# Mutating a minibinder against a Faecalibacillus TetR-like protein

The target was a TetR-like C-terminal domain-containing protein from Faecalibacillus.

Target sequence: MFLSIVGESGYEIIKCMAYAFYDYATENKGIFEAMLWYNKYMIEEGNQVTHNTFDILFKILRKQNLSDETINHFIRTLRGFLEGYVLLVNRQAFGHPLSIQKSFDFSLNILINGVKNMEGK

Starting binder sequence: SSEEMLEQLKELAEETLEEMAEKAGEELAEKFEYLKGAAEDVETIEDLKELLDEAQVVAEEYAEQYGPDESYVSLPIVYAMVKRQGRQ

The two are predicted to dock like this:
């Protein structure tokens, strides 16, 4: 019981970050777009881009009985989902009459449950 | 638990401030290091929120010098996480 409570707080903070990212990026579209252009520019010039927003989560995920390799794949997955999803939201690219927020919740839960199932493997 | 969440949010805030201090020039770096030290002494989510209010002011000076890089964007994201937790 005590150990399971600790494990759940790690995934709770990741969800909290995902929702905060969504809110920030949809409320600050110009800054978000500028950050993506800066990252693209740095990569095209052959420079390594730091991804501080997501790299902080690495230490949290190491507490979840996950290998470093699995954690790195998950962070790439989470980043791709969050940045891609918000980019499409900001461009009003979702045409299907599903709730944008409910689909975000659905997708995030798929990712969190997926990585949870990789613990101990 | 809310106690574990606060500790995790403090850790995120401290690491974000540390990274900004590492990238900033000497004057701003001293301000970020001071705020990181203050974050260690925070005992409530409301105190962390107040500290991050101050940090955001310093971060605006950072963005003027270095642009809105991911280190800058990480701070308001952590602040938004703290605000969400404070509503619980």
């Amino acid at each position: 019981m005590f150990l399971s409570i600790v494990g759940e707080s790690g995934y709770e903070i990741i969800k909290c970050m995902a929702y905060a990212f969504y809110d920030y990026a949809t409320e600050n579209k110009g800054i978000f777009e500028a950050m993506l252009w800066y990252n693209k520019y740095m990569i095209e010039e052959g420079n390594q881009v730091t991804h501080n927003t997501f790299d902080i989560l690495f230490k949290i995920l190491r507490k979840q009985n996950l290998s470093d390799e699995t954690i790195n794949h998950f962070i790439r997955t989470l980043r791709g989902f969050l940045e891609g999803y918000v980019l499409l939201v900001n461009r009003q690219a979702f045409g299907h009459p599903l709730s944008i927020q409910k689909s975000f919740d659905f997708s995030l839960n798929i990712l969190i449950n997926g990585v949870k199932n990789m613990e101990g493997k | 638990s809310s106690e574990e969440m606060l500790e995790q949010l403090k850790e995120l805030a401290e690491e974000t401030l540390e990274e900004m201090a590492e990238k900033a020039g000497e004057e701003l770096a001293e301000k970020f290091e001071y705020l990181k030290g203050a974050a260690e002494d925070v005992e409530t989510i409301e105190d962390l929120k107040e500290l991050l209010d101050e940090a955001q002011v310093v971060a605006e000076e950072y963005a003027e010098q270095y642009g809105p890089d991911e280190s800058y964007v990480s701070l308001p994201i952590v602040y938004a996480m703290v605000k969400r937790q404070g509503r619980q």

All structures and outcomes below were computed predictions, and none was tested experimentally.

## Round 1: S71→G

With S71→G, predicted binding held steady versus the incumbent, the best design so far and at this stage the starting sequence. S71, in binder helix 4, had hydrogen-bonded to target loop residue N52, whereas glycine made no persistent contact. That bond appeared dispensable, and the incumbent was retained.

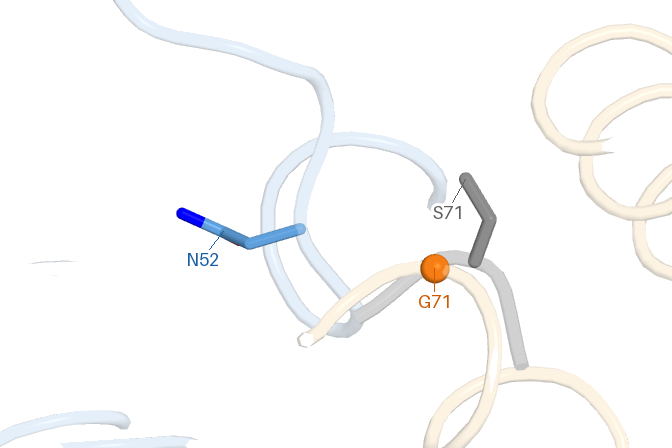
S71→G beside target N52, with the old side chain in gray, the new one in orange and target residues in blue. Only one of the repeated predictions is pictured each time, with dashes for its possible hydrogen bonds; the text follows the consensus of the predictions, so the two can differ.

## Round 2: E4→Q and M5→T

The variant with E4→Q and M5→T gave parity in predicted affinity and was not kept. In binder helix 1, position 4 only grazed the target with either residue. M5 had rested against target E12 and I13, while the shorter threonine just brushed S9 and I13. Binder L12 also lost contact with target I13, although a new hydrogen bond from binder Q8 to target S9 may have compensated.

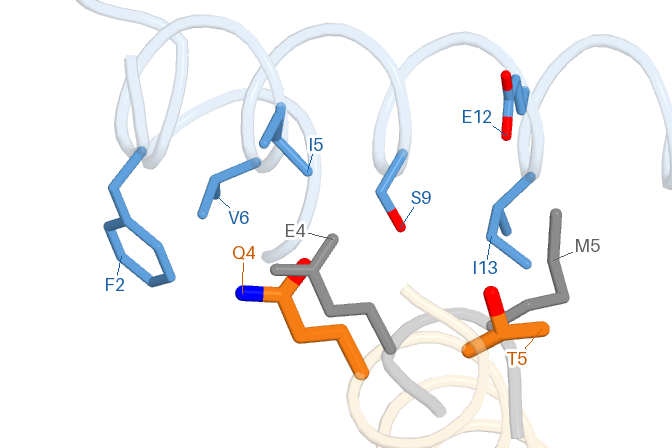
E4→Q and M5→T near target V6, S9, E12 and I13.

## Round 3: E15→Y

The binder carrying E15→Y matched the incumbent in predicted binding. This helix 1 position exchanged a salt bridge with target K59 for nonpolar contact with target I56, and binder E70 gained a salt bridge to target R79. The changes may have balanced out, and E15 stayed.

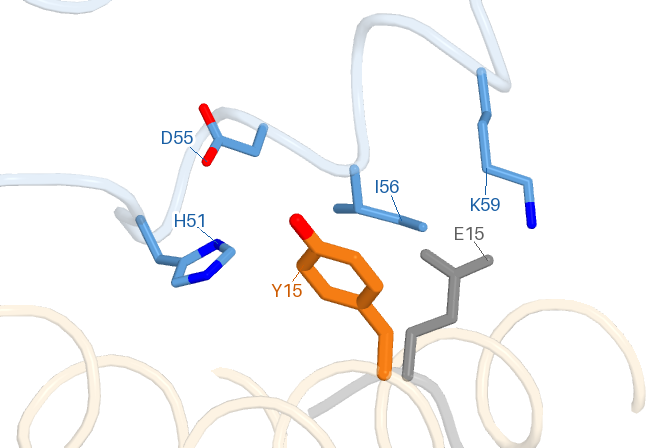
E15→Y with target H51, D55, I56 and K59.

## Round 4: E4→S

The E4→S variant was predicted to bind about as well as the incumbent. Serine gave up the glutamate's faint contact with target S9, suggesting that this position near the binder's N-terminus contributed little. Contacts also shifted around binder E19, E70 and S74, without net benefit. The mutation was dropped.

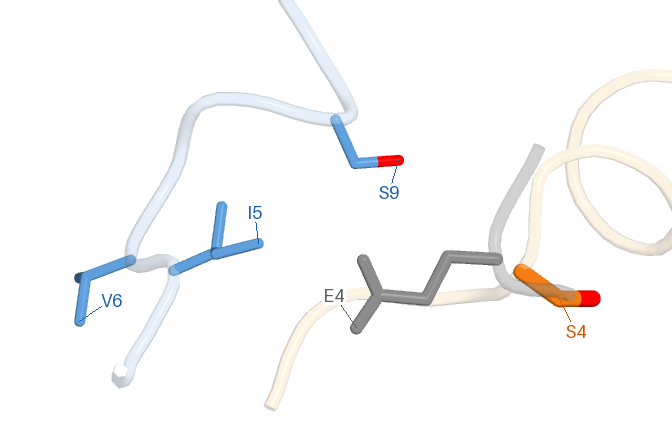
E4→S near target I5, V6 and S9.

## Round 5: E4→K and I77→T

Combining E4→K with I77→T caused a large loss in predicted complex formation, and the pair was rejected. The variant could not be placed reliably on the target, so its contacts were unknown. In the incumbent, I77 in binder helix 4 lay against the aromatic rings of target F21 and Y24, a surface poorly suited to a smaller, polar threonine. Because position 4 had tolerated other residues, I77→T was the likelier cause, although neither mutation was tested alone.

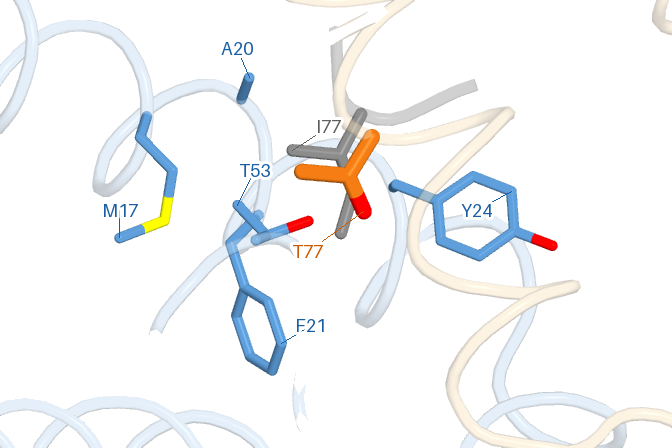
I77→T with target M17, A20, F21, Y24 and T53.

## Round 6: K23→Y

With K23→Y, predicted binding improved, and the variant became the incumbent. K23, in binder helix 1, had only skimmed target T50. Tyrosine hydrogen-bonded to target T50 and H51 and leaned against H51, plausibly because its ring and hydroxyl suited this polar stretch. Binder E70 also gained a hydrogen bond to the target T53 backbone, while binder S74 lost one to T53, so the benefit was not necessarily local.

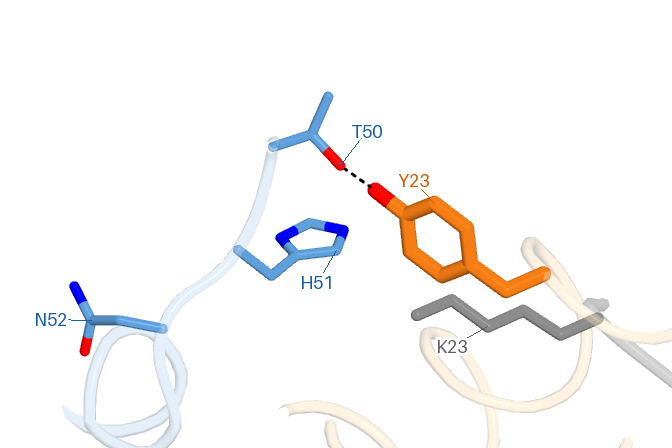
K23→Y beside target T50, H51 and N52.

## Round 7: R84→Y

R84→Y yielded parity in predicted affinity. In the incumbent, this helix 4 arginine made only glancing contact with target C16, Y19, A20 and D23. Tyrosine donated a hydrogen bond to target D23, but a polar contact at the edge of the site may have been worth little more than the water it replaced. R84 was retained.

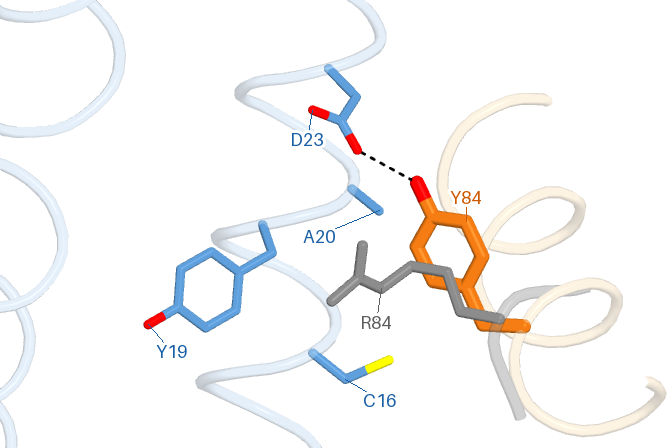
R84→Y with target C16, Y19, A20 and D23.

## Round 8: P76→N

The binder carrying P76→N outperformed the incumbent in predicted binding and replaced it. Both residues lay against target Y24, and the only added contact was between binder S74 and target T53, so the contacts explained little. Proline lacks the backbone NH needed for helical hydrogen bonding, and its removal may have let binder helix 4 adopt a more regular shape.

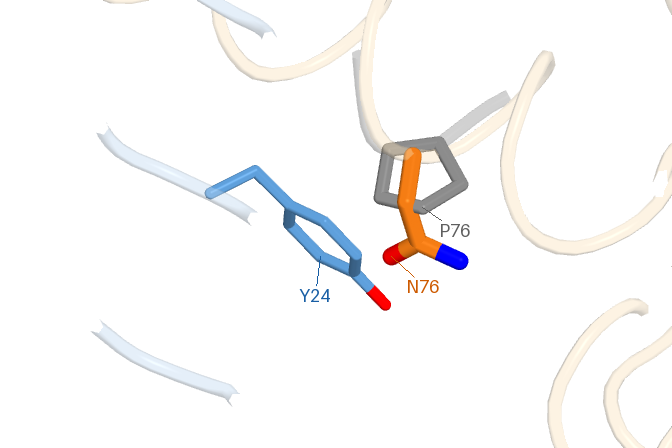
P76→N against target Y24.

## Round 9: L12→E

The L12→E variant was predicted to bind far worse and was discarded. From binder helix 1, L12 had reached a hydrophobic patch formed by target I13, I56 and I60, whereas glutamate kept only I56. Nearby, binder L9 lost contact with target I13, and binder E11 lost its salt bridge to target K63. A carboxylate was probably costly to bury among isoleucines, particularly with the acidic target D55 close by.

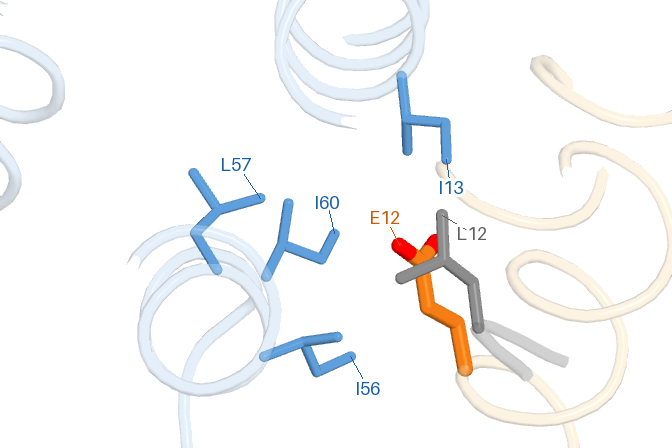
L12→E among target I13, I56, L57 and I60.

## Round 10: E70→D

E70→D made no appreciable difference to predicted complex formation. At the start of binder helix 4, the shorter aspartate preserved the hydrogen bonds to target N39 and T53 and the contacts with M35 and N52, and it remained near the like-charged target E83. It lost the salt bridge to target R79, which therefore seemed nonessential. E70 was kept.

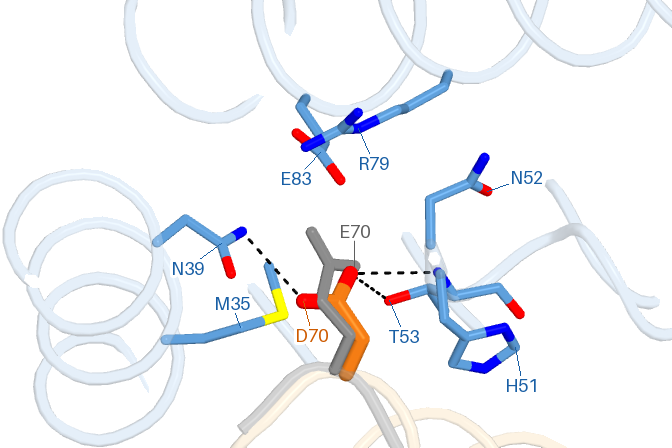
E70→D with target M35, N39, N52, T53, R79 and E83.

## Round 11: Y23→A and Q56→A

With Y23→A and Q56→A, predicted binding held steady, and the incumbent stood. Position 56, in binder helix 3, had no lasting target contact in either form. Y23 by now only rested against target H51, and alanine removed that contact. Unless Q56→A masked a loss, the ring was not required here, and the gain in round 6 may have owed something to removing lysine.

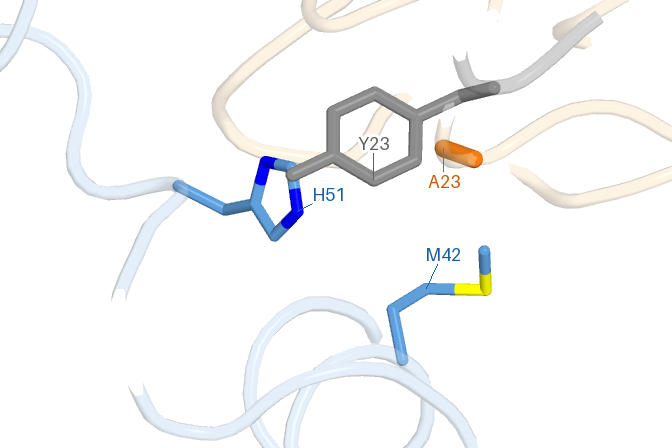
Y23→A near target M42 and H51.

## Round 12: Y72→F

Y72→F gave a predicted affinity on a par with the incumbent's and was not adopted. Y72, in binder helix 4, had rested against target I31, while phenylalanine only brushed I31 and Y24. Neither the hydroxyl nor the closer contact appeared important.

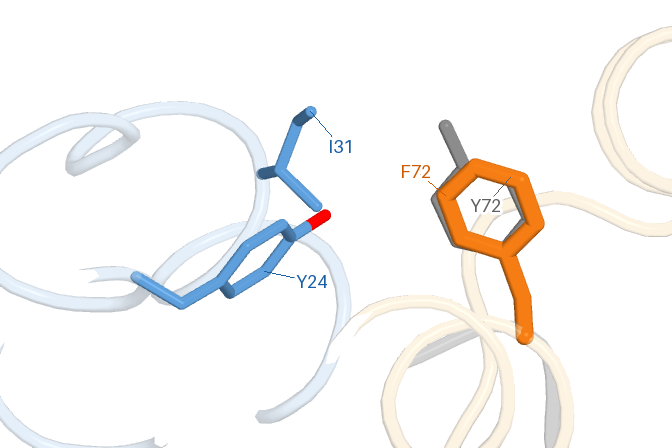
Y72→F beside target Y24 and I31.

## Round 13: N76→S

The binder carrying N76→S equalled the incumbent in predicted binding. Serine lay against target Y24 just as asparagine had. This supported the inference that round 8 had benefited from losing proline more than from gaining an amide side chain. N76 remained.

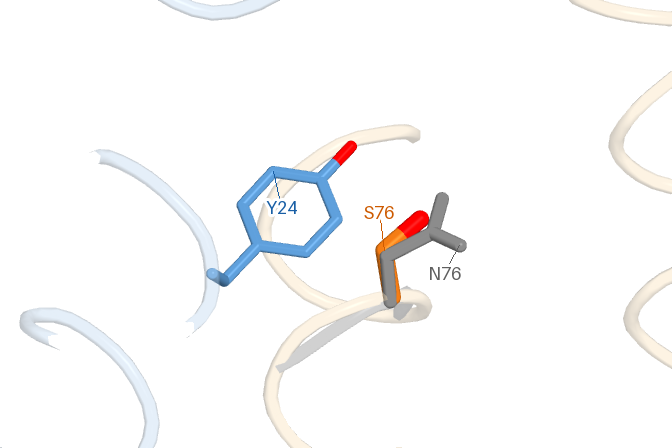
N76→S against target Y24.

## Round 14: L9→D and E70→D

The variant with L9→D and E70→D was predicted to bind worse and was rejected. In binder helix 1, D9 scarcely reached target I13, which leucine had covered, and binder L12 also lost contact with it. D70 kept its hydrogen bonds but lost target M35 and the R79 salt bridge. Since E70→D alone had been neutral on the same incumbent, L9→D was the probable cause, again setting an acid beside a hydrophobic patch.

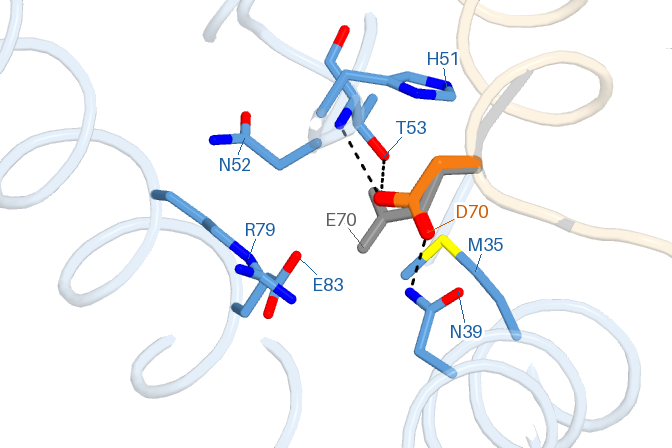
E70→D with target M35, N39, N52, T53 and R79.

## Round 15: E4→A

E4→A left predicted complex formation essentially unchanged and was not carried forward. Alanine lost the marginal contact with target S9, as serine had, consistent with a minor role for this helix 1 side chain.

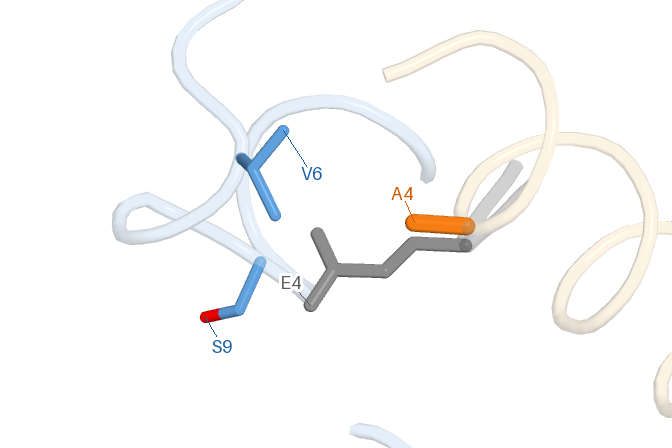
E4→A near target V6 and S9.

## Round 16: A80→L

With A80→L, predicted binding stayed level with the incumbent. A80, in binder helix 4, had made only slight contact with target A20. Leucine settled against target A20 and Y24, while binder S74 lost contact with target T53. There was evidently room for a larger residue, but nonpolar bulk of this size brought no benefit, and A80 stayed.

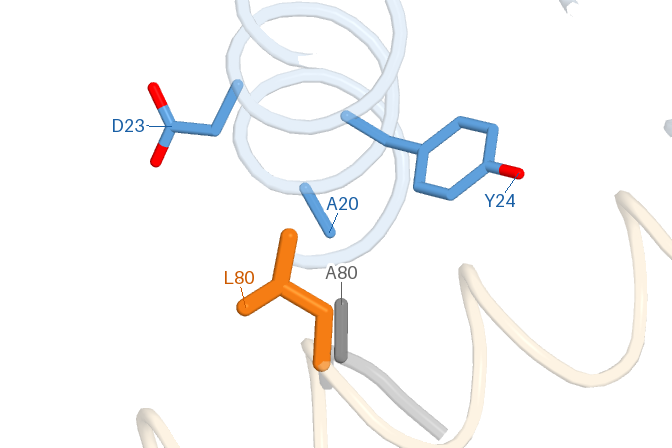
A80→L with target A20, D23 and Y24.

## Round 17: E19→W and A80→Y

The variant with E19→W and A80→Y showed a gain in predicted affinity and became the incumbent. In binder helix 1, E19 had touched and hydrogen-bonded to target H51. Tryptophan gave up that bond but spread across target H51, N52, D55 and I56, and it removed a negative charge near D55. In helix 4, where alanine had only grazed target A20, tyrosine lay along target A20, D23, Y24 and E27 and hydrogen-bonded to E27 and N28.

Both large rings plausibly suited these mixed polar and nonpolar surfaces, with tyrosine reaching partners that leucine could not. Neither mutation was tested alone, so the gain belonged to the pair.

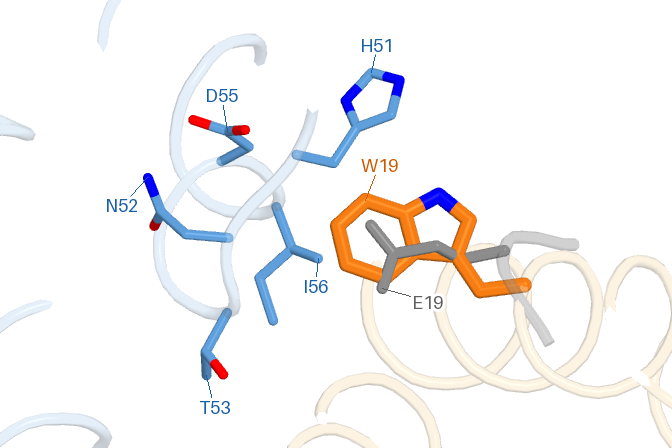
E19→W with target H51, N52, T53, D55 and I56.

## Round 18: Q8→T and L12→K

The binder carrying Q8→T and L12→K matched the incumbent in predicted binding and was not kept. In helix 1, T8 retained glutamine's contacts with target I13 and I60 and added I56. K12 left target I13 and I60 but stayed against I56, formed a salt bridge with D55 and hydrogen-bonded to the backbone of N52 and T53.

Unlike the glutamate of round 9, lysine could apparently lay its long chain on the patch and deliver its charge to a complementary partner. T8 or the mutations from round 17 may also have cushioned the change.

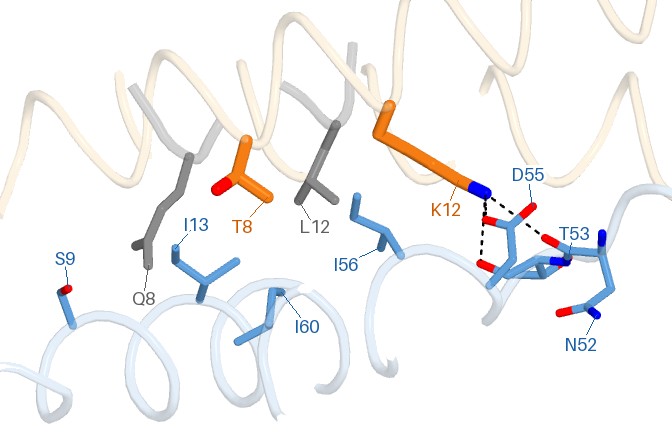
L12→K and Q8→T with target I13, N52, T53, D55, I56 and I60.

## Round 19: L9→F

The L9→F variant was predicted to bind about as well as the incumbent, which was retained. Phenylalanine kept this helix 1 position against target I13 and extended to C16, but binder L12 and M81 lost contact with target I13. The larger hydrophobic residue seemed to redistribute the packing without improving it.

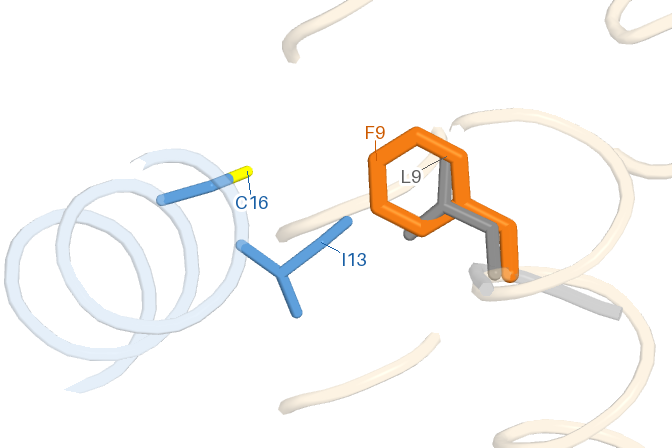
L9→F beside target I13 and C16.

## The final design

The best design came from round 17 and carried E19→W, K23→Y, P76→N and A80→Y. Its interface was modelled with confidence, and its predicted binding was far better than that of the starting design.

Final binder sequence: SSEEMLEQLKELAEETLEWMAEYAGEELAEKFEYLKGAAEDVETIEDLKELLDEAQVVAEEYAEQYGPDESYVSLNIVYYMVKRQGRQ

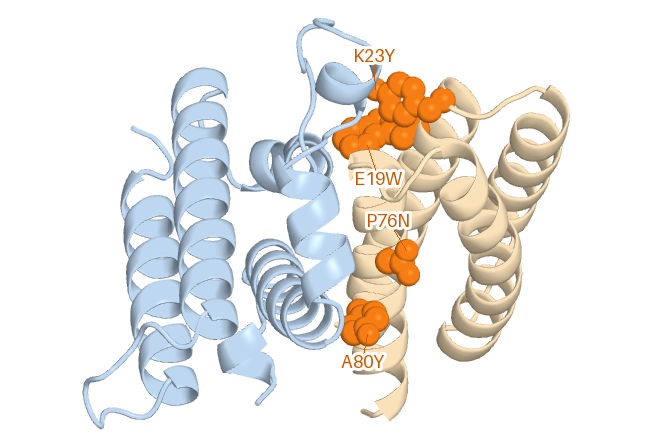
The final complex, with the target in pale blue, the binder in pale orange and side chains that differ from the start as orange spheres.

## What the predictions favored

The predictions favored a binder that covered the target's hydrophobic surface with helices 1 and 4. In helix 1, L9 and L12 addressed the patch of target I13, I56 and I60. Position 9 accepted leucine or phenylalanine, and position 12 accepted leucine or, alongside T8, a lysine able to reach target D55. In helix 4, I77 lay against target M17, A20, F21 and Y24 and probably needed to stay bulky and nonpolar. Binder V73 and M81 flanked it but were never varied.

Around this core, the predictions favored the pairing of W19, across target H51 to I56, with Y80, reaching target E27 and N28. Position 76 did better with asparagine or serine than with proline, and either acid at position 70 maintained hydrogen bonds to target T53. Binder positions 4, 15, 71, 72 and 84 tolerated the single substitutions tried, and tyrosine at 23 appeared replaceable by alanine.

The features to avoid were an acid at binder position 12, proline at 76 and, on evidence from paired mutations, an acid at 9 or a small polar residue at 77.